# A helical minibinder on a DUF3850 domain

The surface this binder covers is a patch of strands carrying aromatic and aliphatic side chains, bordered by loops and a short stretch of helix. It belongs to a DUF3850 domain-containing protein from a marine sediment metagenome, and the 65-residue minibinder lays its first two helices across it.

Target: MNHELKTWPFYFDEVLLGLKPFEYRENDRGFQPGHTLRLREWNPDRKEYTGRNIHLLITKFWNSIPGLPENYCIMAIRFLRFWEDT

Starting binder: MSQEELNDLEEFLRETFRHFVRVDASEEEVDELEFVLKLLAKVFPQFRSLLSEVREYARRRKERQ

The structures are models, and every verdict on binding is a prediction drawn from them, not a measurement. Each mutant is built on the running best and compared with it.

## H19R+V36L+L39M

H19R+V36L+L39M seems to diminish predicted affinity. R19 keeps the histidine's hydrogen bond to the backbone of target G18 but trades packing on P21 for L19. L36 reaches beyond target Y24 to F22 and I74, and M39 stays on target L68, which binder L40 no longer touches. The cost cannot be assigned to any one mutation.

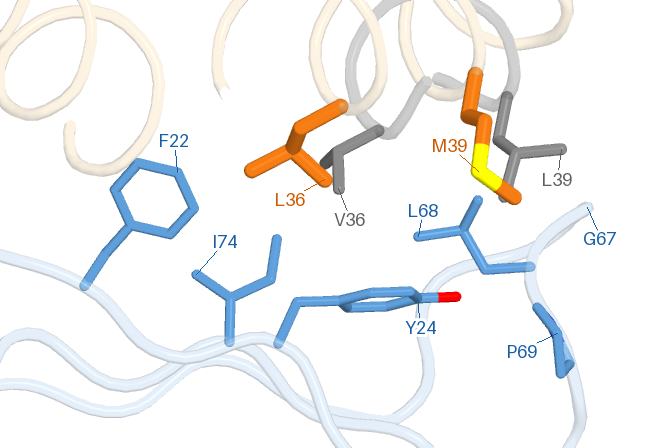
V36L and L39M near target F22, Y24, L68 and I74, with old side chains gray, new ones orange and target residues blue. Dashes in these pictures mark polar contacts in a single prediction; the text goes by what most predictions agree on, which may be fewer bonds.

## F20Y

Basically, F20Y pushes predicted binding nowhere. Either ring packs on target P21 and F22, so the added hydroxyl appears to be accommodated without contributing.

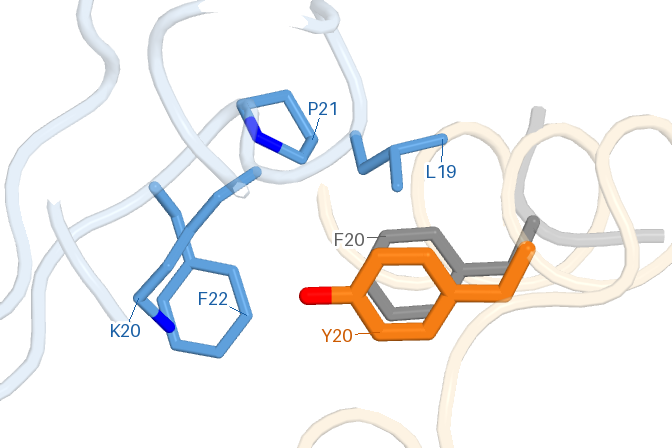
F20Y beside target L19, K20, P21 and F22.

## L9G

With L9G, modelled binding comes out far weaker than for the running best. The leucine packs from helix 1 onto target W62 and I74; with glycine, the binder cannot be placed reliably. Removing the side chain probably empties a hydrophobic anchor site, and glycine may also loosen the helix.

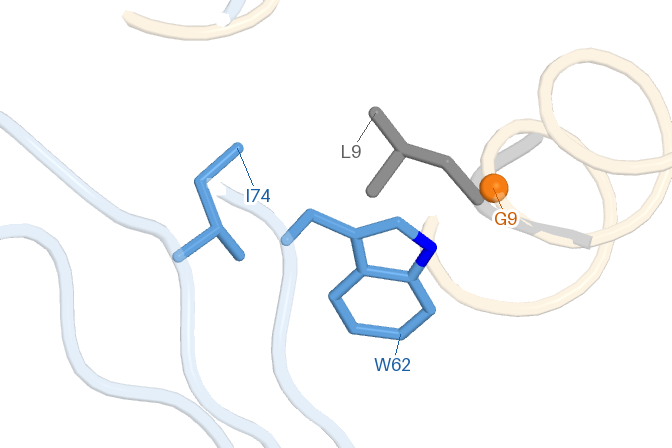
L9G, laid onto the earlier design's pose, with target W62 and I74.

## V23D

V23D modifies the end of helix 1, and predicted affinity falls. Valine packs on target L19, whereas aspartate finds no lasting partner. Binder H19 also loses its hold on target G18 and P21, and binder E28 leaves F10. A carboxylate beside a leucine plausibly unsettles this whole edge.

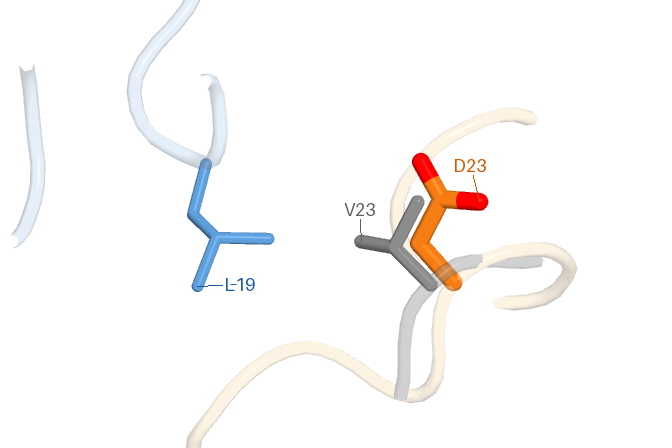
V23D next to target L19.

## F20L+E32Y+L40I

Against the running best, F20L+E32Y+L40I loses on predicted affinity. L20 gives up target P21 and F22 and only grazes L19. Y32 keeps target F22, adds packing and a backbone hydrogen bond with Y24, but forfeits the salt bridge to K20. I40 remains on target L68, while binder L9 loses I74. The missing ring and ion pair are both reasonable suspects.

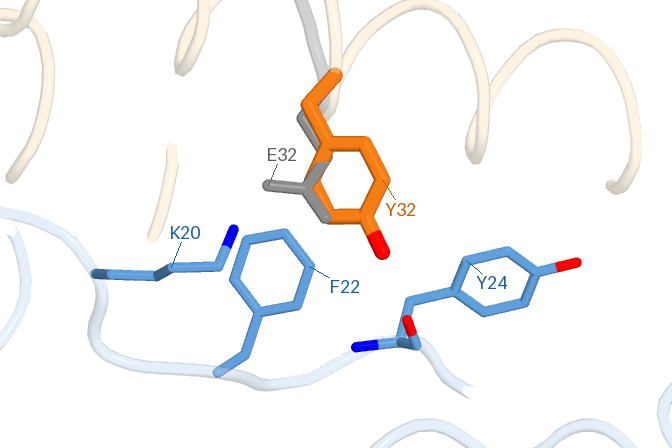
E32Y with target K20, F22 and Y24.

## E28M

E28M seems to leave computed affinity intact. Methionine packs on target F10 just as glutamate does, and making this contact greasier brings no evident benefit.

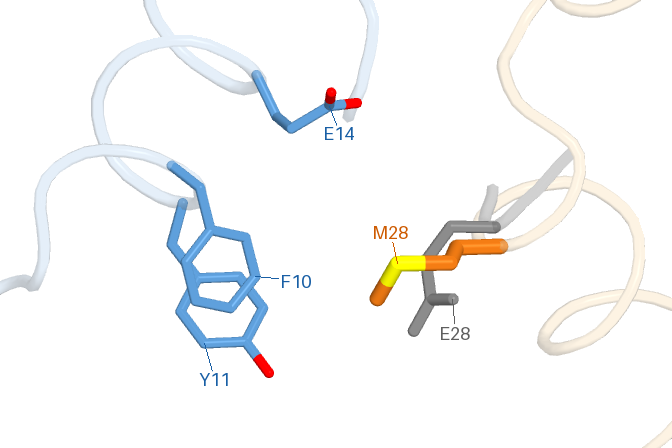
E28M near target F10, Y11 and E14.

## E29L

E29L pushes predicted binding upward. The binder's glutamate sits against target E14, placing like charges close together. Leucine still packs on E14 and also reaches target L19 and K20, so the gain probably combines relief of repulsion with new nonpolar contact. This mutant becomes the running best.

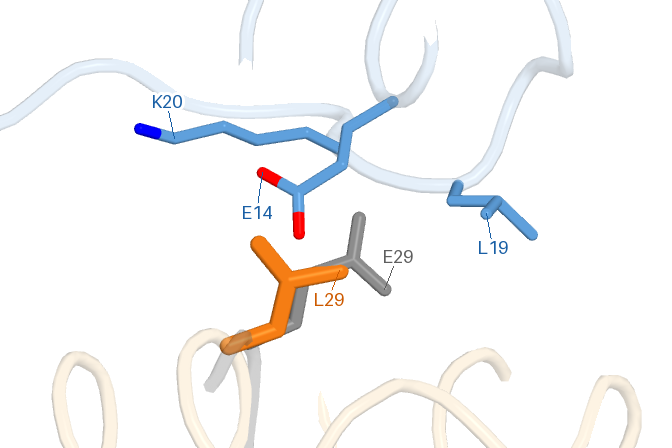
E29L among target E14, L19 and K20.

## V36I

With V36I, binding is predicted to be stronger than for the running best. Valine packs on target Y24; isoleucine, one carbon larger and still β-branched, also touches F22 in this model. Binder F20 slips off target P21 and binder F35 off Y24, but a snugger fit against the aromatics apparently outweighs that. V36I is carried forward with E29L.

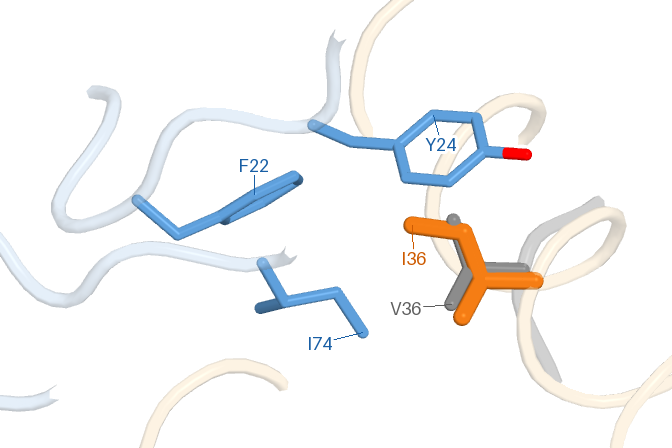
V36I with target F22, Y24 and I74.

## D8S+T16V+F35M

D8S+T16V+F35M alters both interface helices, and modelled affinity rises. S8 exchanges the aspartate's salt bridge to target K60 for a hydrogen bond to W62. V16 packs on target P21 and F22 as threonine does, with a methyl replacing the hydroxyl, which should suit those nonpolar rings. M35 settles on target Y24, which the phenylalanine was only brushing. Their separate contributions are unknown, and all three join the running best.

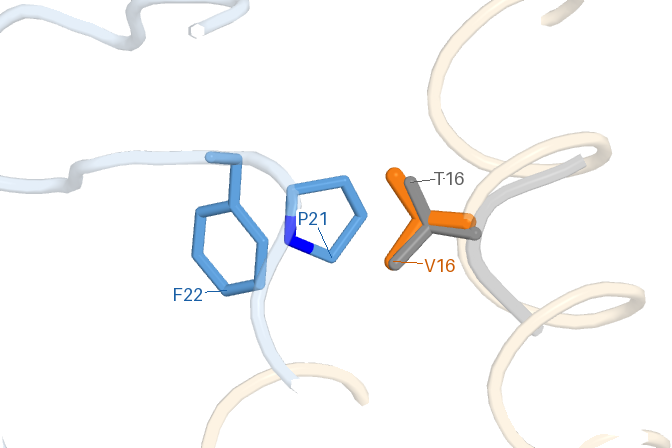
T16V against target P21 and F22.

## L40I

Against the running best, L40I ties on predicted affinity. Isoleucine keeps target L68 and adds I65, while binder F20 loses target F22 and binder M35 loses Y24. These changes may cancel, and leucine stays. The tie hints that L40I was not the main liability in F20L+E32Y+L40I, although the background has since changed.

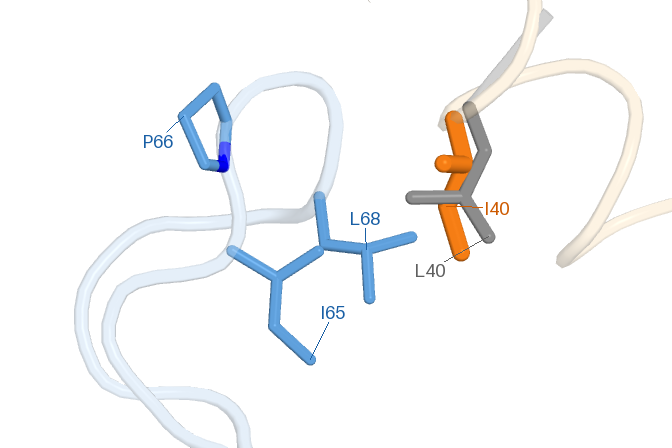
L40I beside target I65, P66 and L68.

## L9M+S26Q+I36E

L9M+S26Q+I36E seems to diminish predicted affinity sharply. In the running best, L9 packs on target W62, I65 and I74, S26 hydrogen-bonds to E14, and I36 rests on Y24. The mutant has no trustworthy pose from which to read new contacts. A charge against the aromatic patch is an obvious concern, but the other two mutations could share the blame.

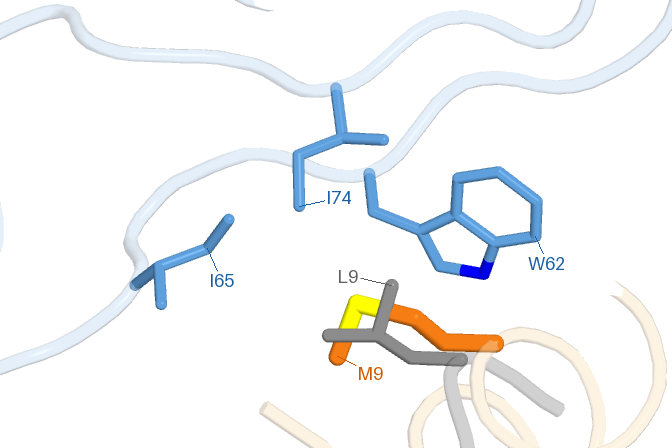
L9M with target W62, I65 and I74.

## I36N

I36N pushes computed binding steeply downward. Asparagine still touches target Y24, though binder M35 loses that residue and binder M1 loses P66. Touching is evidently not enough: an amide on this hydrophobic surface probably sheds water without gaining hydrogen bonds in return.

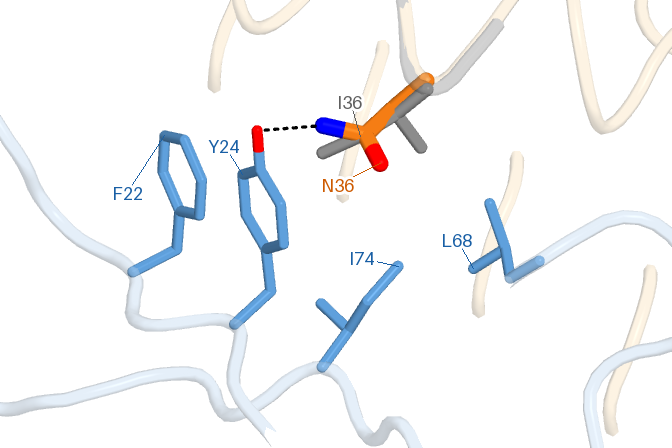
I36N near target F22, Y24, L68 and I74.

## E28A

With E28A, predicted binding comes out about equal to the running best. Alanine gives up the glutamate's packing on target F10 at no clear cost. Together with E28M, this suggests that the contact contributes little.

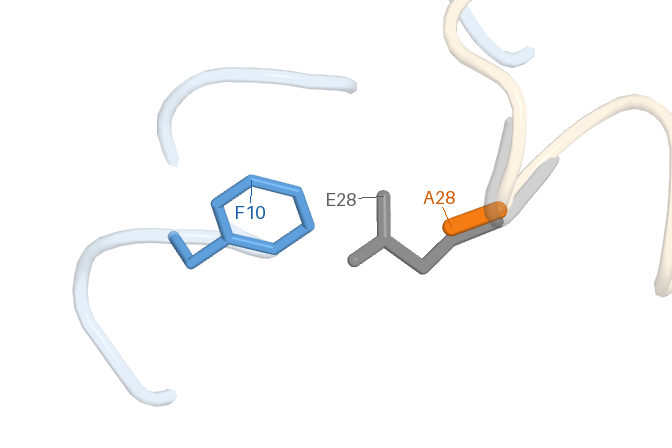
E28A opposite target F10.

## M1I+E28L+I36W

When M1I+E28L+I36W modifies the binder, its expected affinity falls a long way. I1 keeps target I65 but loses P66, and L28 stays on F10. W36 extends from target Y24 to F22 and I74, while binder F20 and E32 come off F22 and binder M35 off Y24. Since position 28 has been forgiving, I suspect the bulky indole crowds out its neighbors, though M1I is not excluded.

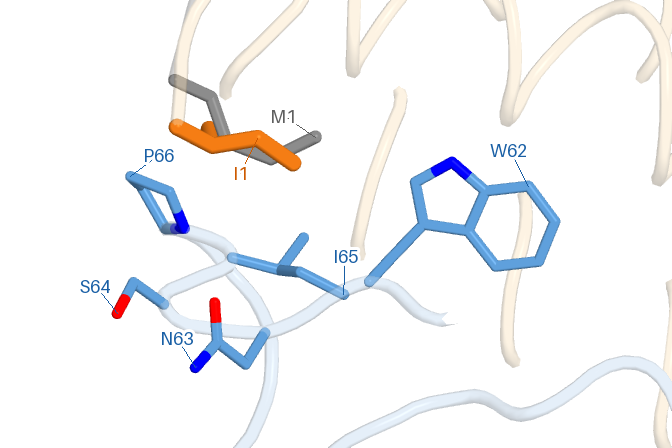
M1I beside target W62, N63, S64, I65 and P66.

## L39R

The L39R variant ties with the running best on modelled affinity. Arginine preserves the packing on target L68 and adds P69. Its aliphatic stem can presumably stand in for leucine while the charged tip stays in water.

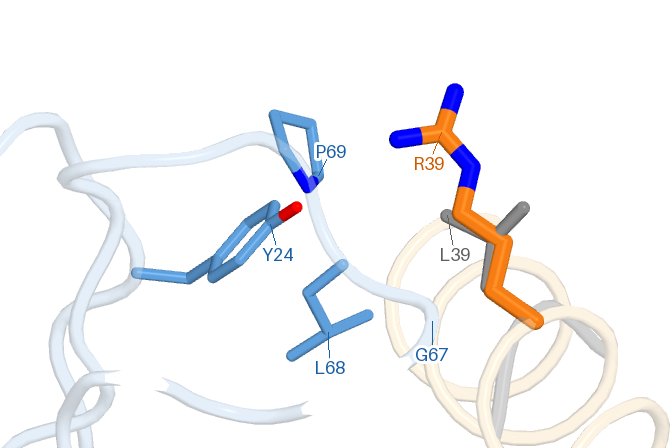
L39R with target Y24, G67, L68 and P69.

## A58G

A58G seems to leave predicted affinity intact. The position lies in helix 3, where neither residue makes a steady contact with the target. Binder F20 loses target F22 in this model, a distant shift that the local contacts do not explain.

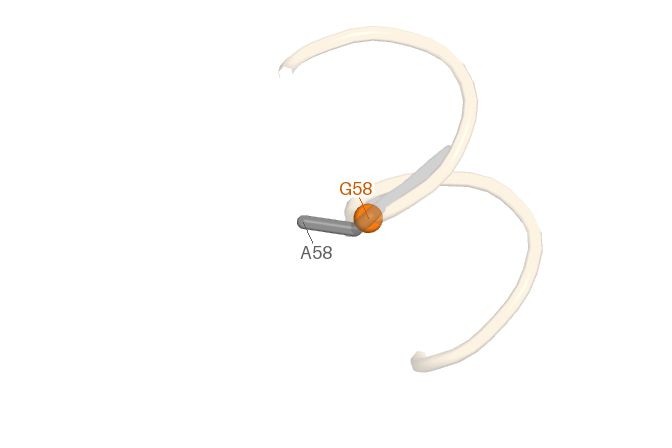
A58G, with no target residue close enough to be drawn.

## V23T

V23T moves predicted binding essentially nowhere. Threonine only skims target L19, where valine packs, but it retains valine's shape and neutrality. The earlier trouble with aspartate therefore probably reflects its charge or shape more than the loss of this contact.

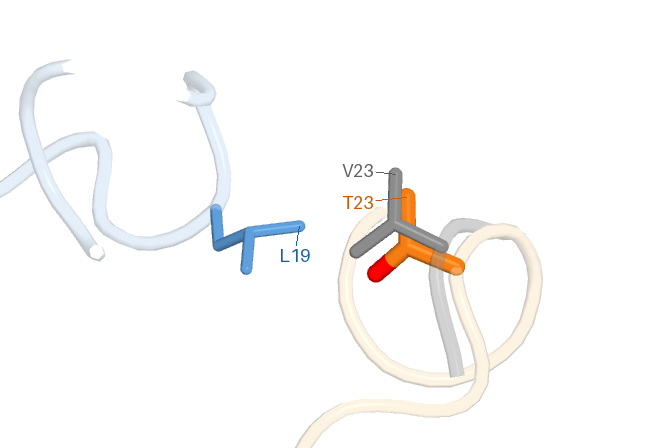
V23T next to target L19.

## M35V

With M35V, computed binding is about level with the running best. The shorter valine no longer reaches target Y24. That makes methionine's contact look dispensable, and an unlikely sole explanation for the gain from D8S+T16V+F35M.

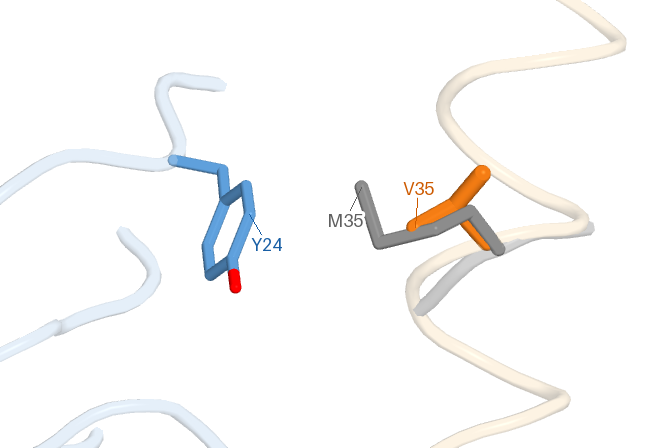
M35V opposite target Y24.

## F44Y

F44Y changes the loop after helix 2, and predicted affinity holds steady. Both rings pack on target P66, and the hydroxyl picks up no new partner.

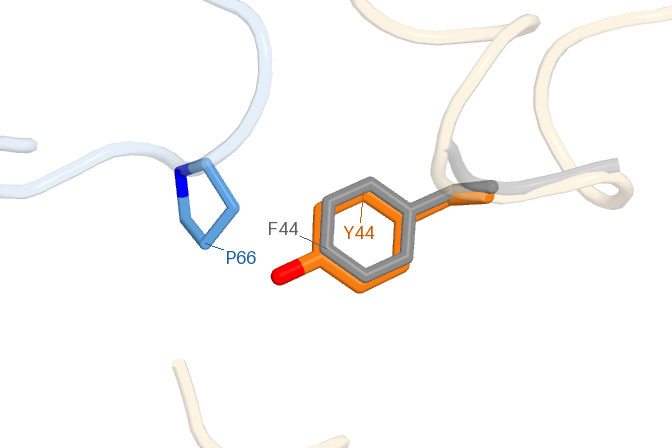
F44Y against target P66.

## The best design

The overall best carries D8S+T16V+E29L+F35M+V36I. It is predicted to bind far better than the starting design, and its interface is modelled with confidence.

Final binder: MSQEELNSLEEFLREVFRHFVRVDASEELVDELEMILKLLAKVFPQFRSLLSEVREYARRRKERQ

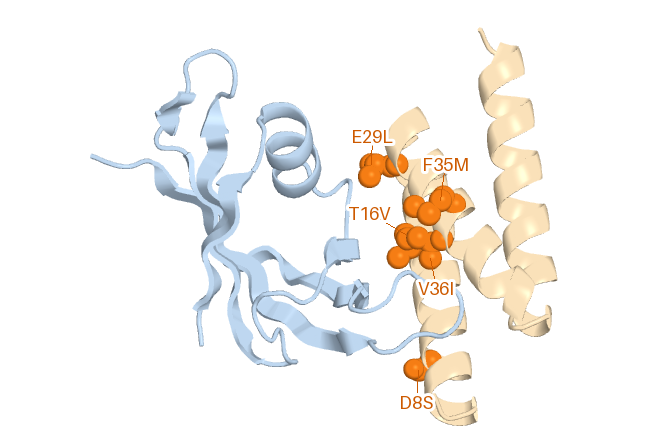
The whole final complex, with the target pale blue, the binder pale orange and side chains that differ from the start as orange spheres.

## What this target wants

The predictions favor a hydrophobic center with side chains of moderate size. Binder positions 9 and 36 carry the clearest weight: leucine on target W62, I65 and I74, and isoleucine on target Y24. Glycine at 9 and asparagine at 36 are each very costly. Glutamate and tryptophan at 36 also look risky, though they appear only alongside other mutations.

Around that center, the favored design covers target P21 and F22 with V16 and an aromatic residue at 20, and keeps F12, untested here, on target F22, W62 and A76. It retains the salt bridge from E32 to target K20 and the hydrogen bonds from H19 to target G18 and from S26 to target E14, although none was probed alone.

Near target E14 and L19, the models disfavor acids at binder positions 23 and 29, preferring valine or threonine at the first and leucine at the second. Positions 28, 35, 39, 40, 44 and 58 accept the single substitutions tried with little predicted change, so they look like the places with most room for variation.